The target is a bacterial DUF190 domain-containing protein.

Target sequence: MKLHGPAARLTVLIGESDQWRHGPLYHEIVRRAREDGLAGATVLRGIEGYGASSRIHTTRILSLSQDLPVAVVLIDTEERIRAFLPRLDELVTEGLVVLDPVEVIRYAGREAEEP

Starting minibinder sequence: GLRRDPDGRLLRFRLTLVRRDGDEEETRVFEAFGYNEAFLIRGVTALAMLAFADSDAPYVSADATQERDGDEVVIDITLRRSDGRIVLVRLRAS

Here is the predicted structure of the unmutated complex.
């Protein structure tokens, strides 16, 4: 299914070192999003991806020995995003989950070729 | 798991982020779900960096403080860019 127009973005902020059983929690969130057929899922570890020297340091409360957050970004219709929230409830014990509206813009041009 | 309200539904609250950059002001509003308070300041700092990202001068550090104002949580974030500019973000969680 191709997503176009009004949609929702769910951003799951968790620790990079958070685990689900024996693997990274962010990986399990993506796996379940794929299993549930969500249109898009991306993990942003942005700090390593934006210039070698762009490590962001937070102070005061975030100066405690905790991992920097990662963001798992999920995009689909609002209905499907909200239906996914219980799946996160099973996984996320410490974190922040936010939702905001987005518009998926379809690029003008040819359809992708099919085999 | 994520926090729930008394009806058993996920606890929902609003995050309002206001960025001030000189005379410019930009507001972003998010519907937010369950968190523990210890993660909040770390999470919203990351959210502010994402919401107000600027590819010309990436953020290189952040300071954040958290205070309670009645039933609201107020977090003031100072983001420092690589070019020396300061971006102020205030977040209210209600």
């Amino acid at each position: 299914m191709k997503l176009h127009g009004p949609a929702a973005r769910l951003t799951v902020l968790i620790g990079e070192s958070d685990q689900w059983r024996h693997g990274p929690l962010y990986h399990e969130i993506v796996r379940r999003a794929r299993e549930d057929g969500l249109a898009g899922a991306t993990v942003l570890r942005g700090i390593e991806g934006y210039g070698a020297s762009s490590r962001i340091h937070t102070t005061r409360i975030l100066s405690l020995s905790q991992d920097l957050p990662v963001a798992v970004v999920l995009i689909d219709t609002e209905e499907r995003i909200r239906a996914f929230l219980p799946r996160l409830d099973e996984l996320v014990t410490e974190g922040l989950v936010v939702l905001d509206p987005v518009e998926v813009i379809r690029y003008a041009g040819r359809e992708a070729e099919e085999p | 798991g994520l926090r729930r309200d008394p009806d058993g539904r996920l606890l929902r609250f609003r995050l309002t982020l206001v960025r001030r950059d000189g005379d410019e002001e930009e507001t972003r509003v998010f519907e937010a779900f369950g968190y523990n308070e210890a993660f909040l300041i770390r999470g919203v700092t990351a959210l502010a960096m994402l919401a107000f990202a600027d590819s010309d001068a990436p953020y290189v550090s952040a300071d954040a403080t958290q205070e309670r104002d009645g039933d609201e949580v107020v977090i003031d974030i100072t983001l420092r860019r690589s070019d020396g500019r300061i971006v102020l973000v205030r977040l209210r969680a209600s």

All structures and binding outcomes described here are computational predictions, and none has been measured.

## Variant 1: Arg4Lys

The binder substitution Arg4Lys is predicted to diminish binding sharply relative to the starting design. Arg4 lies in a loop and forms a salt bridge with target Asp89, whereas the lysine variant cannot be placed reliably on the target. Since the positive charge is retained, the reach or hydrogen-bonding geometry of arginine may be what matters.

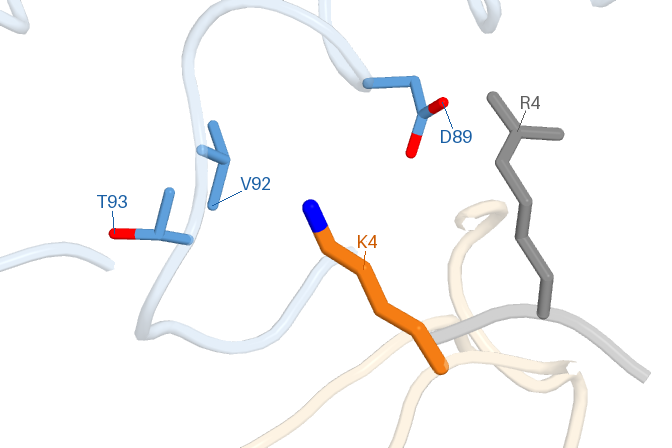
Arg4Lys is shown near target Asp89, Val92 and Thr93, with the old side chain in gray, the new one in orange and target residues in blue. Dashes in these pictures mark polar contacts in a single prediction; some don't hold up in repeat predictions, and the text doesn't count them.

## Variant 2: Asn36Ile

Asn36Ile leaves predicted binding about the same and is not retained. In this binder loop, asparagine rests against target Glu94, while isoleucine only grazes target Leu96. The added hydrophobic surface apparently finds little to cover.

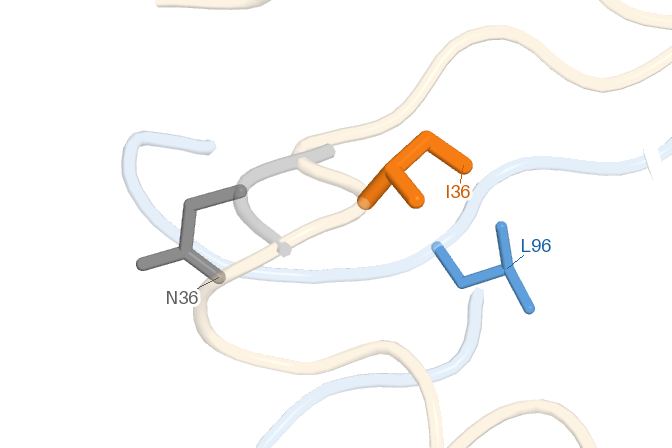
Asn36Ile is shown beside target Leu96, with the old binder superimposed on the new pose.

## Variant 3: Leu47Tyr

Leu47Tyr, in the binder's first helix, is predicted to diminish binding greatly. Leucine contacts target Val98, and tyrosine additionally reaches target Thr11 and Leu13 and hydrogen bonds to Asp100. However, the pose shifts: binder Arg28 moves away from target Arg9 and loses its salt bridge to Asp100, and binder Phe33 separates from target Leu99. The larger ring seems to make its contacts at the expense of the surrounding interface.

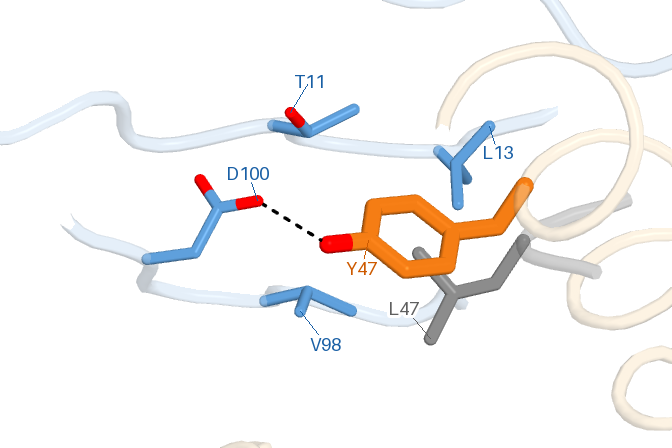
Leu47Tyr is drawn with target Thr11, Leu13, Val98 and Asp100.

## Variant 4: Arg4Pro

With Arg4Pro, predicted binding is severely diminished. No dependable pose emerges, and proline cannot replace the salt bridge to target Asp89. It also restricts the loop backbone, although the similar result with lysine suggests that losing arginine is enough to explain the decline.

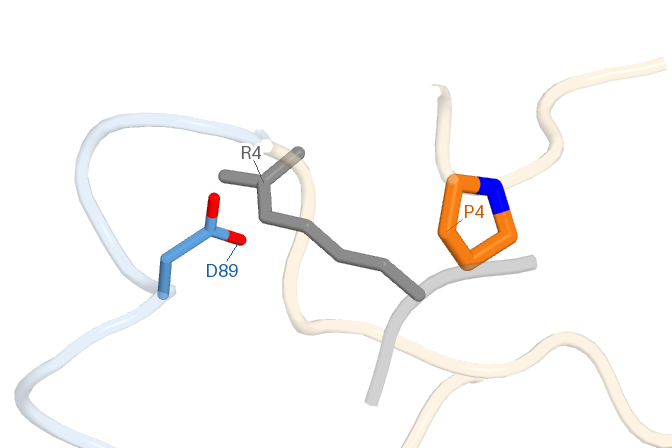
Arg4Pro appears alongside target Asp89.

## Variant 5: Phe39Leu

Phe39Leu is predicted to diminish binding by a wide margin, so the starting design remains the running best. From the first helix, phenylalanine lies against target Leu13, Ile14, Pro69, Glu94, Gly95 and Leu96. Leucine keeps only the Glu94 contact. Although hydrophobic, it probably lacks the broad, flat surface needed to span this largely nonpolar patch.

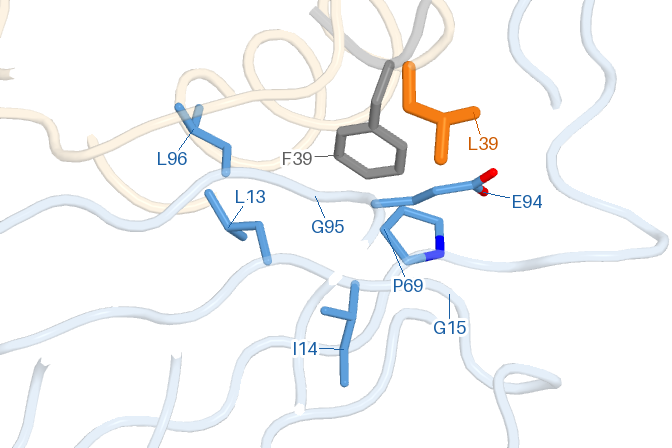
Phe39Leu is shown among target Leu13, Ile14, Gly15, Pro69, Glu94, Gly95 and Leu96.

## Variant 6: Ser61Asp

Ser61Asp is predicted to boost binding, and this variant becomes the running best. Serine, on the binder's third strand, has no persistent target contact, while aspartate brushes target Ser53, Ser54 and Arg55. Elsewhere, binder Arg42 meets target Ile56, binder Met49 meets target Leu68, and binder Ala64 forms a main-chain hydrogen bond with target His57. A carboxylate suits a neighbourhood of hydroxyls and positive charge, but its contacts are so light that the benefit may be largely indirect.

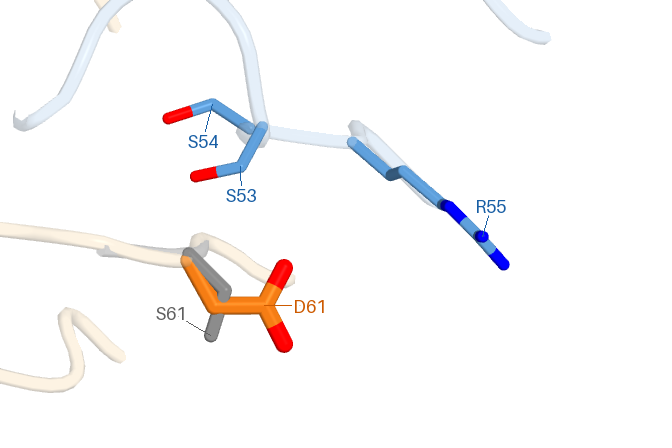
Ser61Asp is shown near target Ser53, Ser54 and Arg55, with the old binder overlaid on the new pose.

## Variant 7: Arg28Asp

Added to the Ser61Asp design, Arg28Asp is predicted to diminish binding drastically. Arg28, on the second strand, sits near the like-charged target Arg9, yet reversing its charge leaves no reliable pose. Target Asp100, its salt-bridge partner in the starting design, offers a possible explanation: an aspartate here could be repelled by that carboxylate.

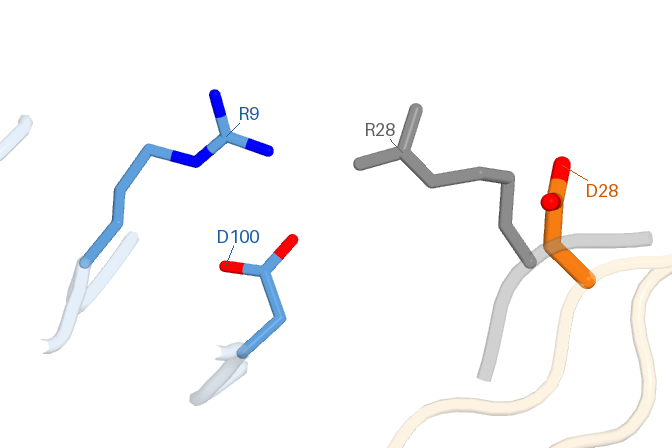
Arg28Asp is drawn with target Arg9 and Asp100.

## Variant 8: Gly34Leu

Gly34Leu boosts predicted binding and joins Ser61Asp in the running best. Glycine, on the second strand, only skims target Gly95 and Leu96, whereas leucine settles against Leu96. The pose shifts, separating binder Phe39 from target Pro69, and binder Ile41 and Arg42 from target Ile56. Burial of nonpolar surface between the leucines plausibly outweighs these losses.

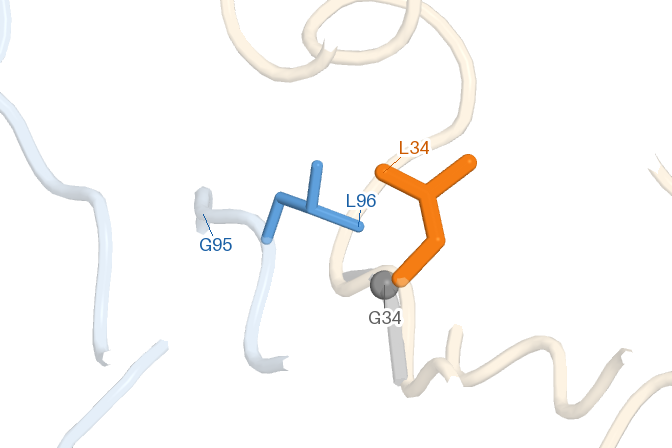
Gly34Leu appears beside target Gly95 and Leu96.

## Variant 9: Arg42Ser

Predicted binding is essentially unchanged by Arg42Ser, and the running best keeps arginine. This helix residue hydrogen bonds to the backbone of target Asp67, while the much shorter serine makes only marginal contact with target Pro69. The hydrogen bond therefore appears dispensable.

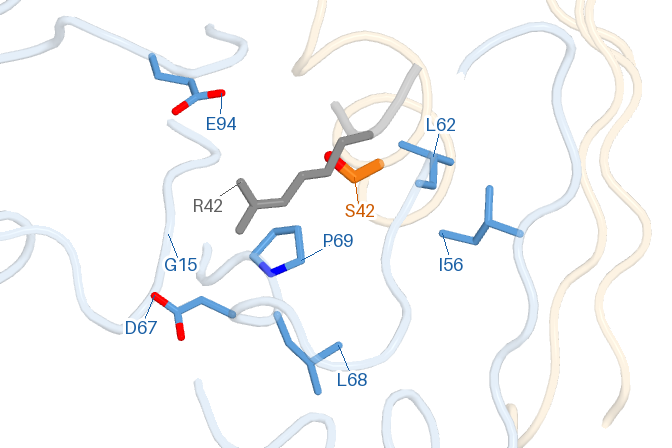
Arg42Ser is shown with target residues including Asp67, Leu68 and Pro69.

## Variant 10: Ile41Val

Ile41Val, also in the first helix, has little effect on predicted binding and is not carried forward. Isoleucine has no lasting target contact in the running best, whereas valine touches target Ile61. Binder Met49 also gains contact with target Tyr50, and binder Asp63 with target His57. Why these additions bring no advantage is unclear.

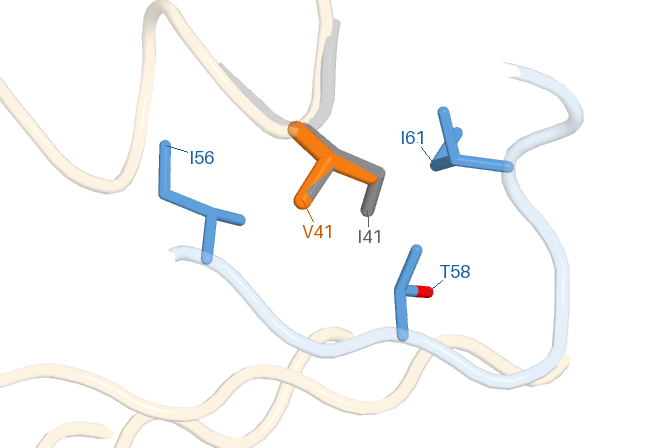
Ile41Val is drawn with target Ile56, Thr58 and Ile61.

## Variant 11: Ala32Gln

Ala32Gln is predicted to diminish binding steeply. Alanine lightly touches target Leu96, Val97 and Val98, and the glutamine variant yields no trustworthy pose. Position 32 lies between binder Glu31 and Phe33, whose backbones pair with the target strand. A long, polar side chain probably fits poorly in this close, hydrophobic junction.

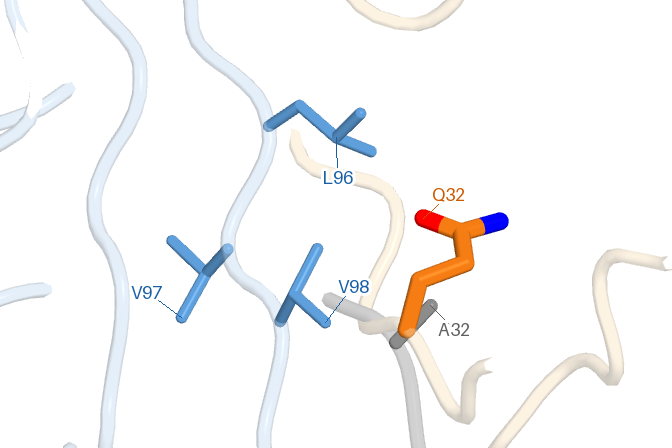
Ala32Gln is shown beside target Leu96, Val97 and Val98.

## Variant 12: Phe30Arg

Phe30Arg, on the second strand, diminishes predicted binding. Arginine preserves phenylalanine's contacts with target Val98 and Asp100 and adds a salt bridge to the latter. Meanwhile, binder Arg28 loses its own bridge to target Asp100 and its proximity to target Arg9. The substitution thus seems merely to transfer an ion pair while giving up an aromatic surface well suited to valine.

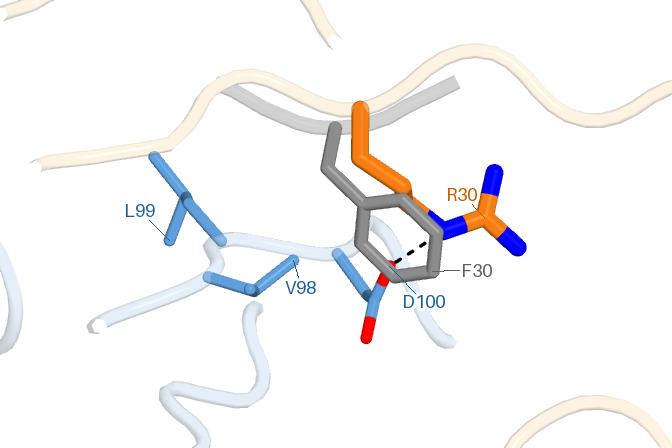
Phe30Arg appears with target Val98, Leu99 and Asp100.

## Variant 13: Asn36Tyr

Asn36Tyr is predicted neither to boost nor to diminish binding appreciably, so the running best stands. The pose shifts, but tyrosine leans on target Glu94 as asparagine does. The loop seems able to accommodate a large ring without profiting from it.

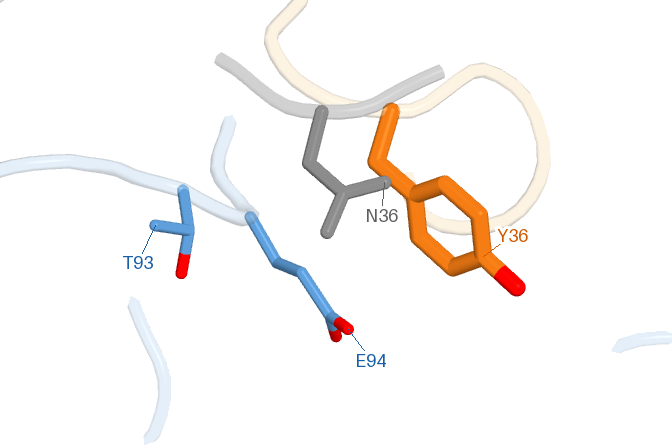
Asn36Tyr is drawn with target Thr93 and Glu94.

## Variant 14: Asn36Ser

With Asn36Ser, predicted binding stays level, and the substitution is set aside. Serine maintains the contact with target Glu94, while binder Phe39 regains target Pro69 and binder Met49 reaches target Tyr50. The similar outcomes for isoleucine, tyrosine and serine suggest that side-chain identity matters little here.

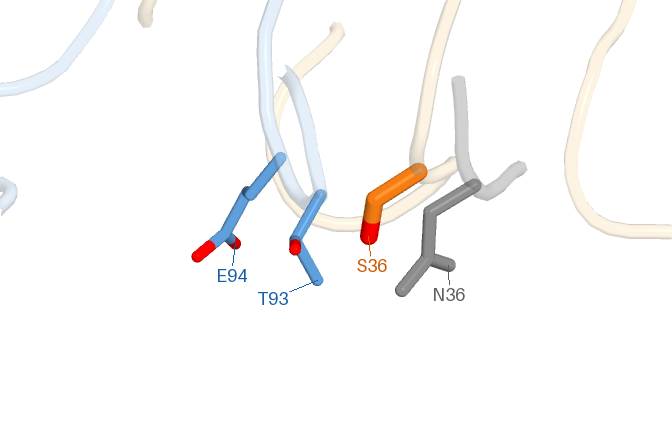
Asn36Ser is shown next to target Thr93 and Glu94.

## Variant 15: Ala32Leu

Ala32Leu is predicted to diminish binding. Leucine presses against target Leu96 and Val98, which alanine only grazes, but the pose shifts and binder Leu34 loses its hold on target Leu96. New packing and a backbone hydrogen bond between binder Leu2 and target Asp89 do not compensate. Taken with the glutamine variant, this suggests that space at position 32 is limited, with nonpolar bulk less disruptive than polar bulk.

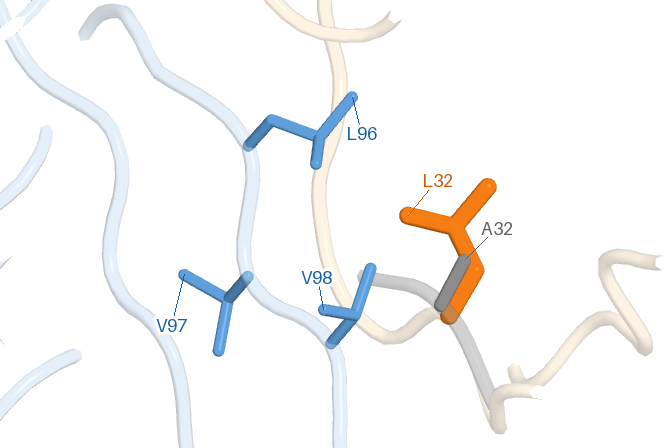
Ala32Leu appears beside target Leu96, Val97 and Val98.

## Variant 16: Leu91Ala

Leu91Ala is predicted to boost binding and is carried forward with Gly34Leu/Ser61Asp. Neither leucine nor alanine at this fifth-strand position makes sustained contact with the target, although binder Phe39 recovers its contact with target Pro69. An adjustment within the binder is possible, but the contacts do not explain the gain, since Asn36Ser restores the same interaction without benefit.

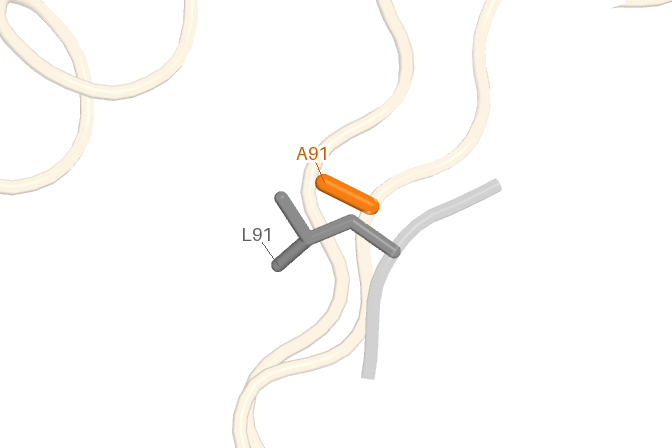
Leu91Ala is shown with no target residue near enough to be drawn.

## Variant 17: Thr65Glu

Thr65Glu makes no appreciable difference to predicted binding and is not kept. Threonine, on the third strand, has no stable target contact, and the longer glutamate just reaches target Thr59. Its charge apparently finds no useful partner.

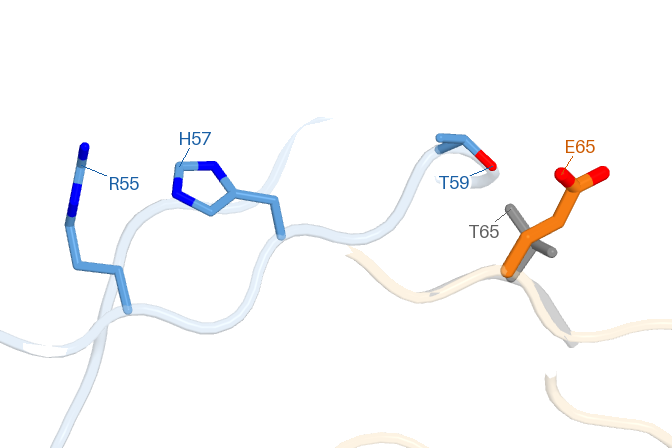
Thr65Glu is drawn with target Arg55, His57 and Thr59.

## Variant 18: Tyr59Phe

Predicted binding holds steady with Tyr59Phe, leaving the running best unchanged. Tyrosine in this binder loop lightly touches target Tyr50, while the phenylalanine variant makes a backbone hydrogen bond with target Ser54. The tyrosine hydroxyl therefore seems unnecessary.

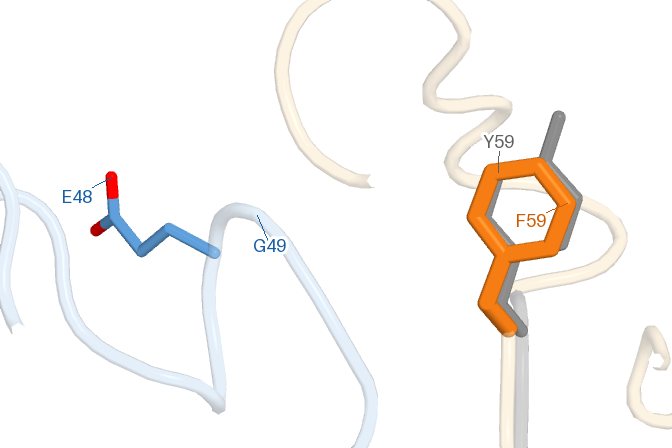
Tyr59Phe is shown near target Glu48 and Gly49.

## Variant 19: Ile41Val

Ile41Val, now made in the design carrying Leu91Ala, leaves predicted binding much as it is and is not adopted. Neither side chain engages the target consistently in this background. As in the earlier comparison, shortening this helix residue appears to matter little.

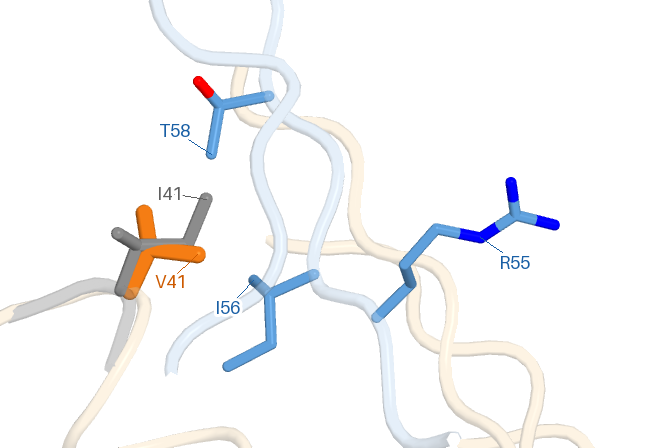
Ile41Val appears with target Arg55, Ile56 and Thr58.

## What the predictions favor

The best design overall is Gly34Leu/Ser61Asp/Leu91Ala. Together, these substitutions are predicted to boost binding greatly over the starting design, and the interface is modelled with confidence.

Final minibinder sequence: GLRRDPDGRLLRFRLTLVRRDGDEEETRVFEAFLYNEAFLIRGVTALAMLAFADSDAPYVDADATQERDGDEVVIDITLRRSDGRIVLVRARAS

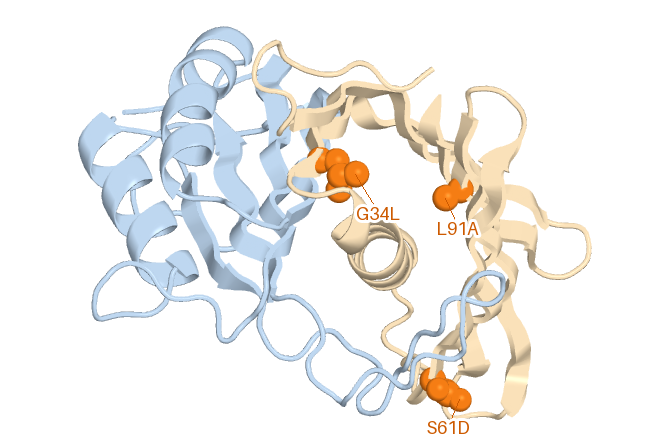
The final complex is shown with the target in pale blue, the binder in pale orange and the Gly34Leu/Ser61Asp/Leu91Ala side chains as orange spheres.

The predictions favor a binder that pairs a strand with the target's own, through backbone hydrogen bonds from binder Glu31, Phe33 and Tyr35 to target Leu99, Val97 and Gly95, respectively. Along this binder strand, they prefer phenylalanine at position 30 against target Val98, a small residue at 32 and leucine at 34 against target Leu96. Binder Phe33 and Tyr35 cover further nonpolar surface, including target Val97, although neither is varied here. Polar interactions flank this core: binder Arg28 and Glu31 form salt bridges with target Asp100 and Arg82, and binder Tyr35 hydrogen bonds to target Asp89.

On the binder helix, the models favor the aromatic ring of Phe39 over the patch around target Leu13, Pro69 and Leu96, and the moderately sized Leu47 against target Leu13 and Val98. At the binder's periphery they prefer aspartate at 61 and alanine at 91, both possibly acting indirectly. Arginine is preferred at 4 in the starting design, although its salt bridge is not among the final contacts. Binder positions 36, 41, 42, 59 and 65 tolerate the substitutions examined.

The predictions disfavor added bulk at binder positions 32 and 47, a smaller side chain at 39, charge reversal at 28, and an arginine at 30 that takes over an existing salt bridge. New contacts are best judged together with those they displace, particularly along the paired strand.